A binder for this polyketide cyclase from Bacillales had to cover an exposed, largely hydrophobic surface, where leucines, prolines and aromatic rings from a helical stretch and a neighbouring loop lay among lysines. The chemical problem was to fit that uneven surface without leaving polar groups buried and unpaired.

Target sequence: MSLYTYSFETNWKFESDINQVWGLIGGFKYGDWWSGVSSEPLYQGPRQDGIGNTYHYVFRTKLPYQLAFVAEIVRKEEPKYLEIRATGELEGRGVWTLSQEGSLTHVQYVWQVNANKKWMNLLAPILRPAFVWNHDQVMEQGAKGIADALGVKRIT

Starting minibinder, 77 residues: MTLQELARKLLDEFADALTPEQLARFYKAIDTTTDDKQYVKYAFILAGYVTGNENAEGYDIPDDMVDKVVKEFKASQ

Predicted structure:
């Protein structure tokens, strides 16, 4: 549980309306704008709010190993909050929080996961800094992808 | 534990994911190099094979990440 737990917090600011940013993050078509991250629908349930829907995530990294997991929507409050539960090679939760601060949209993403596979445990002495490095790269590409897709300025 | 010992341990544990030719090459490489950066790169390539990436050796593993990994590993000793 705590031995191989990773916790990341990322904060972005864009000169944009919150609903435009939400259109990308809450739309789950991440392959359209986010290099390095993709998702494909798996189960789409009957709820109109999408809670219970699942997506297959593939993390493509500059490192040779590959990661795949399933994300389930567990809470969604448009346009400000999206929470997923991850199962598979990474197990945990991801939380998007959006807010409008004047002309700026602030995006916070918290990603808290356990890496419990045998190969991850064996690599544990070197995996943590590599995981941190890779996460930072993916999140930088996400910020760039949003700014480019919306044609807006990224402040941070 | 040294990074060479770690790389050798990973190769032992992951042997079934490699061809006999690959296994022999990696054992020789680990035994003959004295470069901590190479041991880290070998470890990630082996993880690539274990997770099913047949092109794991074709990756240009970033040196800045490897430098950070070596530094943090040695600090933890």

Every structure and outcome described here was computed, and none was measured. Each candidate was made from the baseline, the best design up to that point, and compared with it.

The first candidate, Phe44Lys/Gly48Phe in the binder's third helix, sharply decreased predicted affinity. Phe44 had rested against target Tyr65, Leu123, Ile126 and Ala130, while Gly48 had grazed target Pro64 and Tyr65. The candidate could not be placed reliably, so its contacts were unknown. A charge in a hydrophobic patch and a ring where glycine had left room were both plausible causes.

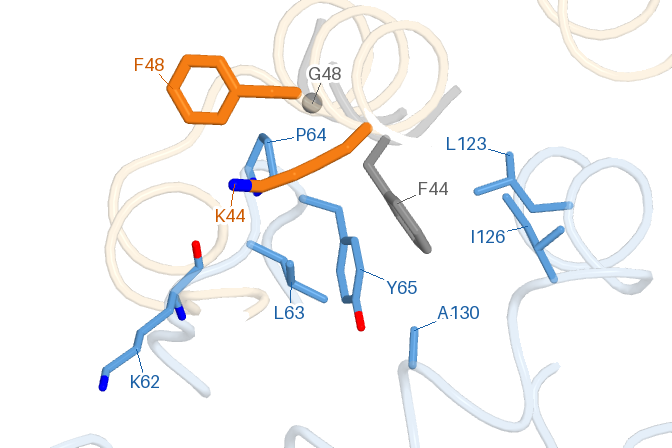
Phe44Lys/Gly48Phe is overlaid on the baseline pose near target Pro64, Tyr65, Leu123 and Ile126, with old side chains gray, new ones orange and target residues blue. In every panel, a dashed line is a polar contact in that particular model; some don't hold up in repeat predictions, and the text doesn't count them.

Predicted affinity also decreased with Ile45Tyr/Ala56Tyr. Both original residues had only brushed target Pro64. Tyr56, in a binder loop, lay against that proline and hydrogen-bonded to its backbone, but Tyr45 in the third helix found no stable partner. Binder Phe44 also lost target Tyr65, so disturbed packing may have outweighed the new bond.

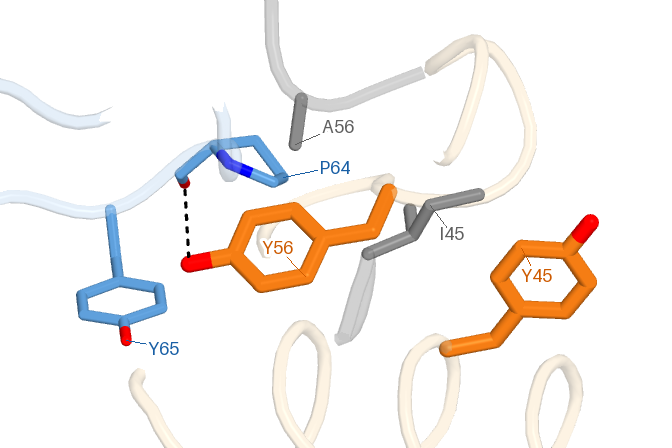
Ile45Tyr/Ala56Tyr is shown beside target Pro64 and Tyr65.

Leu3Ile/Phe44Leu increased predicted affinity and became the baseline. In the first helix, Ile3 settled against target Ile126, which leucine had scarcely reached. Leu44 kept target Tyr65 and exchanged Leu123, Ile126 and Ala130 for Leu127. Both mutations changed shape while preserving hydrophobicity, which suggested a better fit, though neither was tested alone.

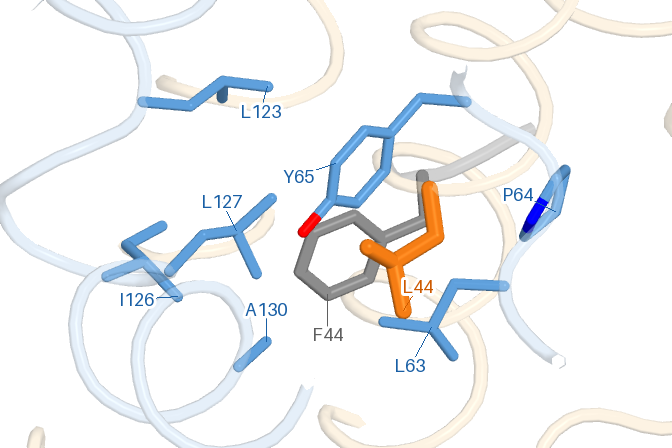
Phe44Leu is shown among target Tyr65, Leu123, Ile126, Leu127 and Ala130.

With Lys9Tyr/Tyr59Met, predicted affinity decreased. Lys9 in the binder's first helix had leaned on target Leu122, and tyrosine barely maintained that contact. In the binder loop, Met59 met the same target residues as Tyr59, namely Lys62, Leu63 and Pro64, although a flexible chain may have covered them less well than a ring.

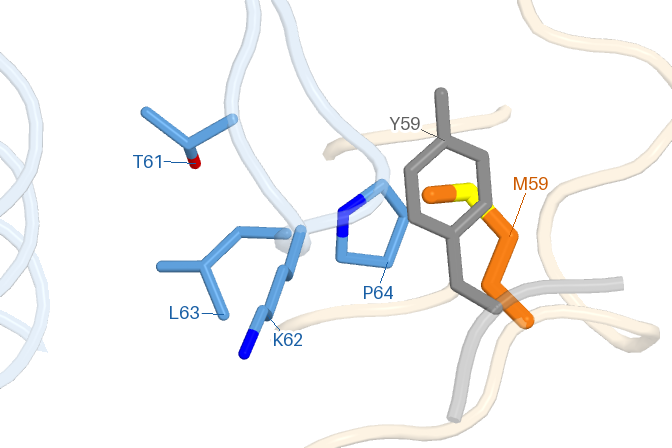
Tyr59Met is shown against target Lys62, Leu63 and Pro64.

Ile61Phe/Met65Phe brought a large decrease in predicted affinity. Phe61 in the binder loop reached target Leu63 as well as Pro64, and Phe65 in the fourth helix kept methionine's target partners, Leu63, Ala130 and Trp133. However, binder Pro62 lost target Trp133 and binder Leu44 lost target Tyr65, as though the rigid rings had displaced their neighbours.

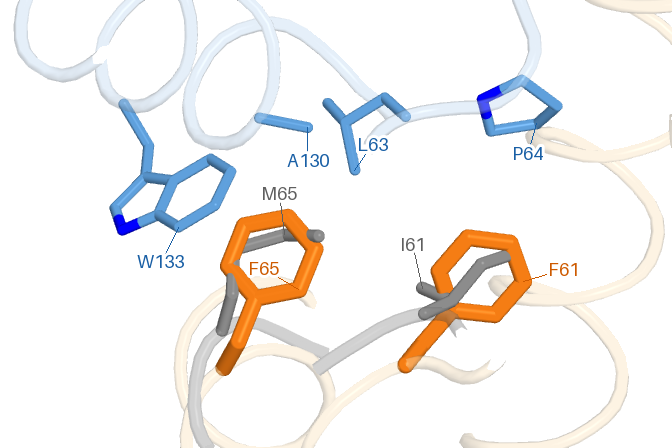
Ile61Phe/Met65Phe is shown with target Leu63, Pro64, Ala130 and Trp133.

Ala15Pro/Val69Thr left predicted affinity essentially unchanged and was not kept. Binder position 15 made no lasting target contact in either form. In the fourth helix, Val69 had touched target Ile126, Pro129 and Ala130, whereas the similarly sized threonine touched Ile126 and Leu127, apparently an even trade.

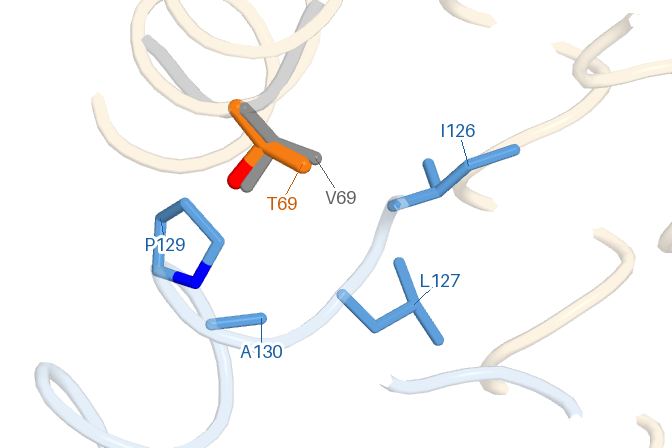
Val69Thr is shown near target Ile126, Leu127, Pro129 and Ala130.

Lys9Glu/Ala56Gly decreased predicted affinity. Glutamate, with its shorter hydrocarbon stem, gave up lysine's contact with target Leu122, while binder position 56 stayed at the margin of target Pro64. The lost packing, the reversed charge or a more flexible loop could each have contributed.

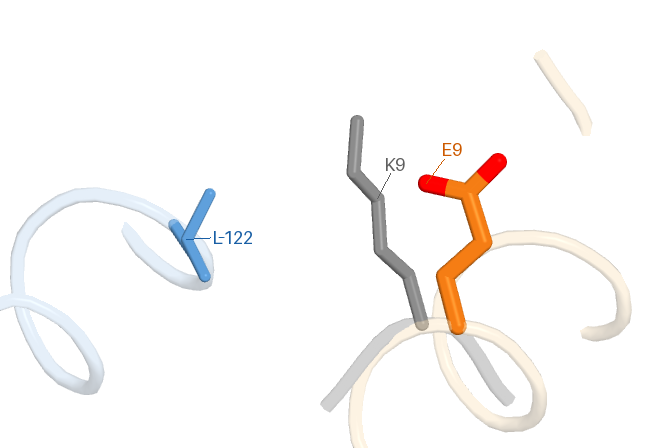
Lys9Glu is shown beside target Leu122.

Predicted affinity increased with Leu10Arg, which was carried forward. In the binder's first helix, leucine had lain against target Leu122 and Leu123. Arginine instead rested on target Pro125 and hydrogen-bonded to target Tyr4 and the backbone of Asn121 and Leu122. Its long stem and multiple donors probably suited a spot where oxygen atoms bordered hydrophobic surface. Nearby, binder Ala17 gained contact with target Lys118, and binder Leu18 with target Leu122.

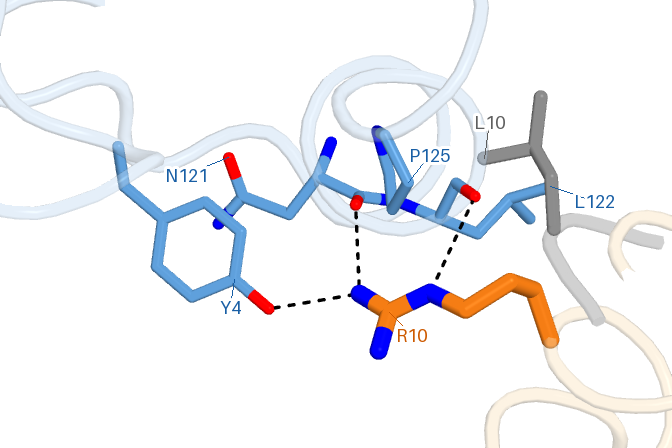
Leu10Arg is shown with target Tyr4, Asn121, Leu122 and Pro125, the earlier binder overlaid on the new pose.

Gly48Ala/Met65Pro decreased predicted affinity steeply. Ala48 made fuller contact with target Pro64, and Pro65 retained target Leu63, Ala130 and Trp133, so the local contacts did not explain the result. Proline may have distorted the fourth helix, or the added methyl may have shifted the binder, whose Arg10 lost its bond to target Asn121.

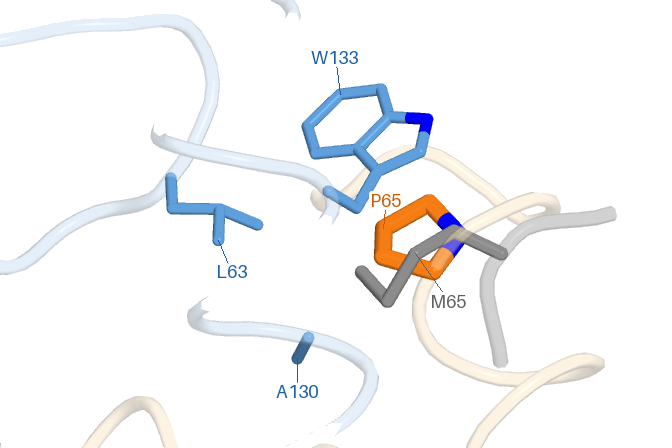
Met65Pro is shown against target Leu63, Ala130 and Trp133.

For Ala17Ile/Ile61Pro, predicted affinity decreased. Ala17 in the first helix had touched target Lys118, and Ile61 in the loop had covered target Pro64, but neither replacement held a contact. Binder Arg10 also lost its bonds to target Tyr4 and Asn121, suggesting that the cost extended beyond the mutated sites.

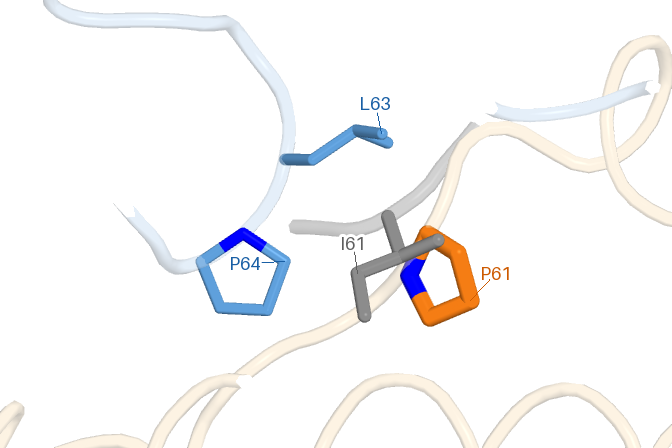
Ile61Pro is shown near target Leu63 and Pro64.

Arg10Gln/Val69Thr likewise decreased predicted affinity. Gln10 kept the backbone bond to target Leu122 and lay against Leu123 and Ile126, but no longer bonded to Tyr4 or Asn121. Thr69 kept target Pro129 and lost Ala130. Because Val69Thr had been tolerated in an earlier pairing, the shorter, neutral side chain at position 10 was the likelier cause.

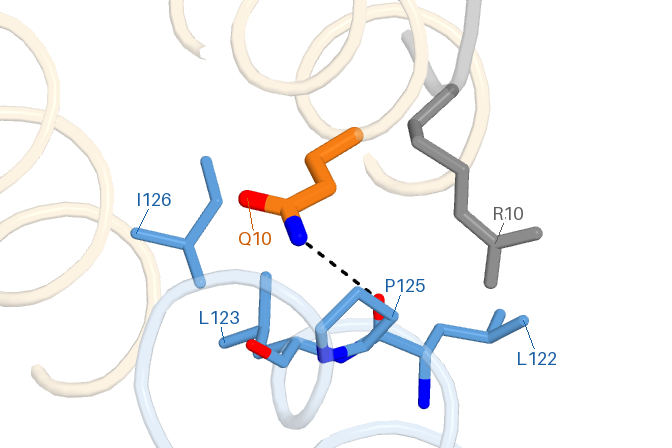
Arg10Gln is shown with target Leu122, Leu123, Pro125 and Ile126, the earlier binder overlaid on the new pose.

Ala47Gly alone produced a large decrease in predicted affinity. The alanine methyl in the third helix had nestled against target Tyr65 and Trp119, which glycine hardly reached, and binder Arg10 lost its bonds to target Tyr4 and Asn121. Removing the methyl probably left a gap beside the rings and may have loosened the helix.

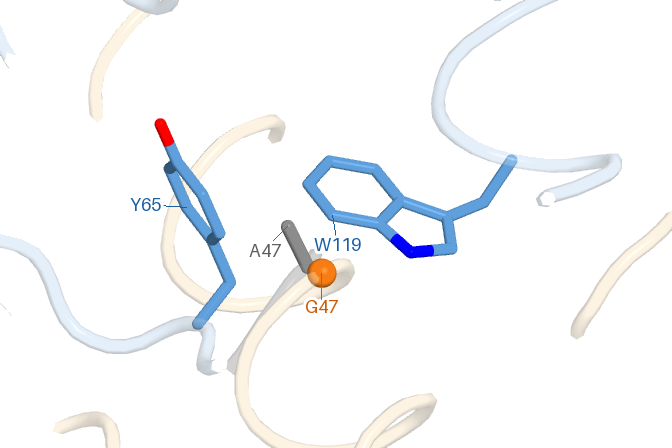
Ala47Gly is shown beside target Tyr65 and Trp119.

Predicted affinity decreased greatly with Val40Trp, also in the third helix. Valine had contacted target Leu127, whereas tryptophan met Ile126, and binder Arg10 parted from target Tyr4, Asn121 and Pro125. The indole seemed too large to fit without moving the binder.

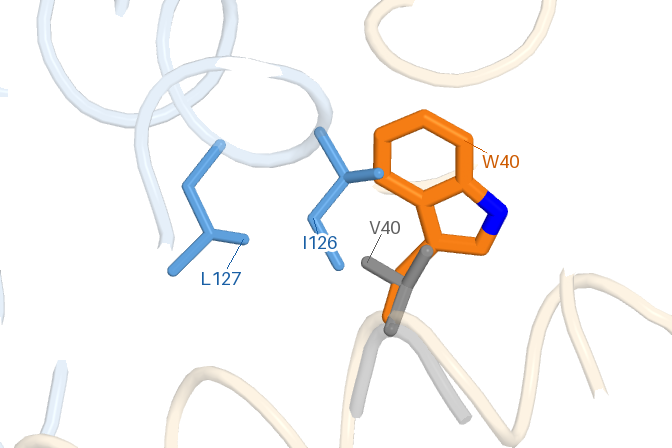
Val40Trp is shown with target Ile126 and Leu127.

Ala47Arg/Thr51Trp strongly decreased predicted affinity. Arg47 kept alanine's aromatic neighbours and added hydrogen bonds to the target backbone at Trp119, Met120 and Leu122. A helical turn away, Trp51 spread over target Tyr65, Gln66 and Trp119 but lacked threonine's bond to the Gln66 backbone. Binder Arg10 lost its bonds to target Tyr4 and Leu122. Crowding or a partly buried charge may have cost more than the new contacts returned.

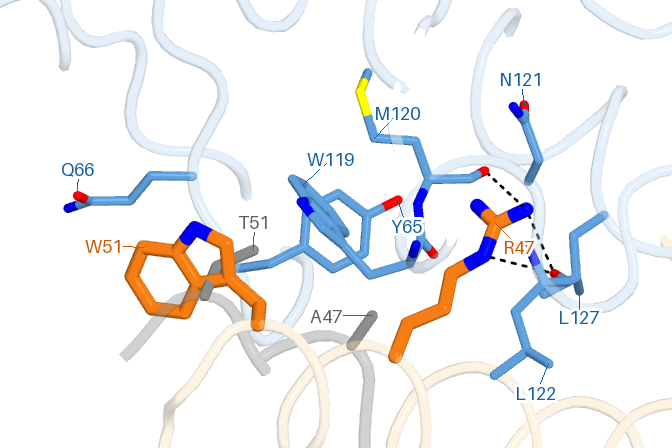
Ala47Arg/Thr51Trp is shown among target Tyr65, Gln66, Trp119, Met120 and Leu122.

Phe14His/Thr51Asp increased predicted affinity, and both mutations entered the baseline. Asp51 preserved the backbone bond to target Gln66, added packing against Tyr65 and Gln66, and gained a hydrogen bond to Trp119 and a salt bridge with Lys117. In the first helix, His14 kept target Leu122 but gave up Lys118 and Asn121. A compact carboxylate beside a donor and a positive charge offered a plausible explanation, but its effect was not isolated.

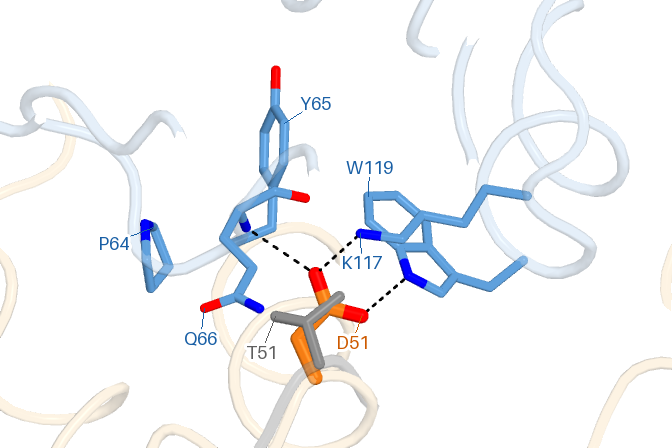
Thr51Asp is shown with target Tyr65, Gln66, Lys117 and Trp119.

With Arg10Gln/Met65Gln, predicted affinity decreased. Gln10 retained target Leu122 and Pro125 but again missed the bonds to Tyr4 and Asn121. Binder Gln65 hydrogen-bonded to target Trp133 while losing methionine's packing against Leu63 and Ala130. Either loss could have been responsible.

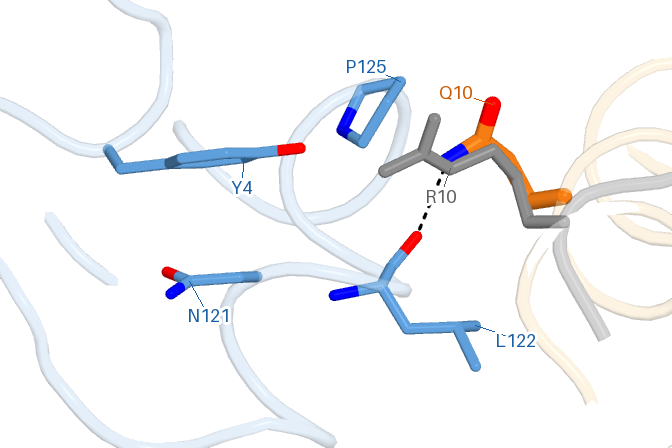
Arg10Gln is shown near target Tyr4, Asn121, Leu122 and Pro125.

The best design overall carried Leu3Ile/Leu10Arg/Phe14His/Phe44Leu/Thr51Asp. Its predicted affinity was far above that of the starting design, and its interface was modelled with confidence.

Final sequence: MTIQELARKRLDEHADALTPEQLARFYKAIDTTTDDKQYVKYALILAGYVDGNENAEGYDIPDDMVDKVVKEFKASQ

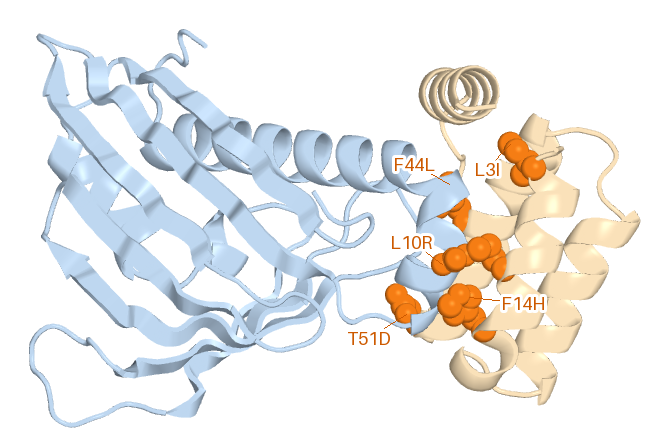
The final complex is shown with the target pale blue, the binder pale orange and the side chains that differed from the start as orange spheres.

Taken together, the predictions favored a hydrophobic centre built from modestly sized side chains. Binder Ile3 and Leu6 covered target Ile126, binder Leu44 met target Tyr65, Leu127 and Ala130, and binder Ala47 and Val50 sat against target Trp119. Binder Tyr59, Ile61 and Met65 extended that cover over target Leu63, Pro64 and Trp133. Around this centre, the preferred polar residues had specific partners: a long donor, arginine, at position 10 for target Tyr4 and the backbone of Asn121 and Leu122, and a short acid at position 51, introduced together with His14, for target Lys117, Trp119 and Gln66.

The predictions disfavored glycine at binder position 47 and tryptophan at 40. On the less direct evidence of paired mutations, they also argued against positive charge at 44 or 47, enlarging Gly48, shortening Arg10, and putting phenylalanine or proline at 61 or 65. Extra contacts often failed to increase predicted affinity when the surrounding packing or the hydrogen bonds of Arg10 were disturbed.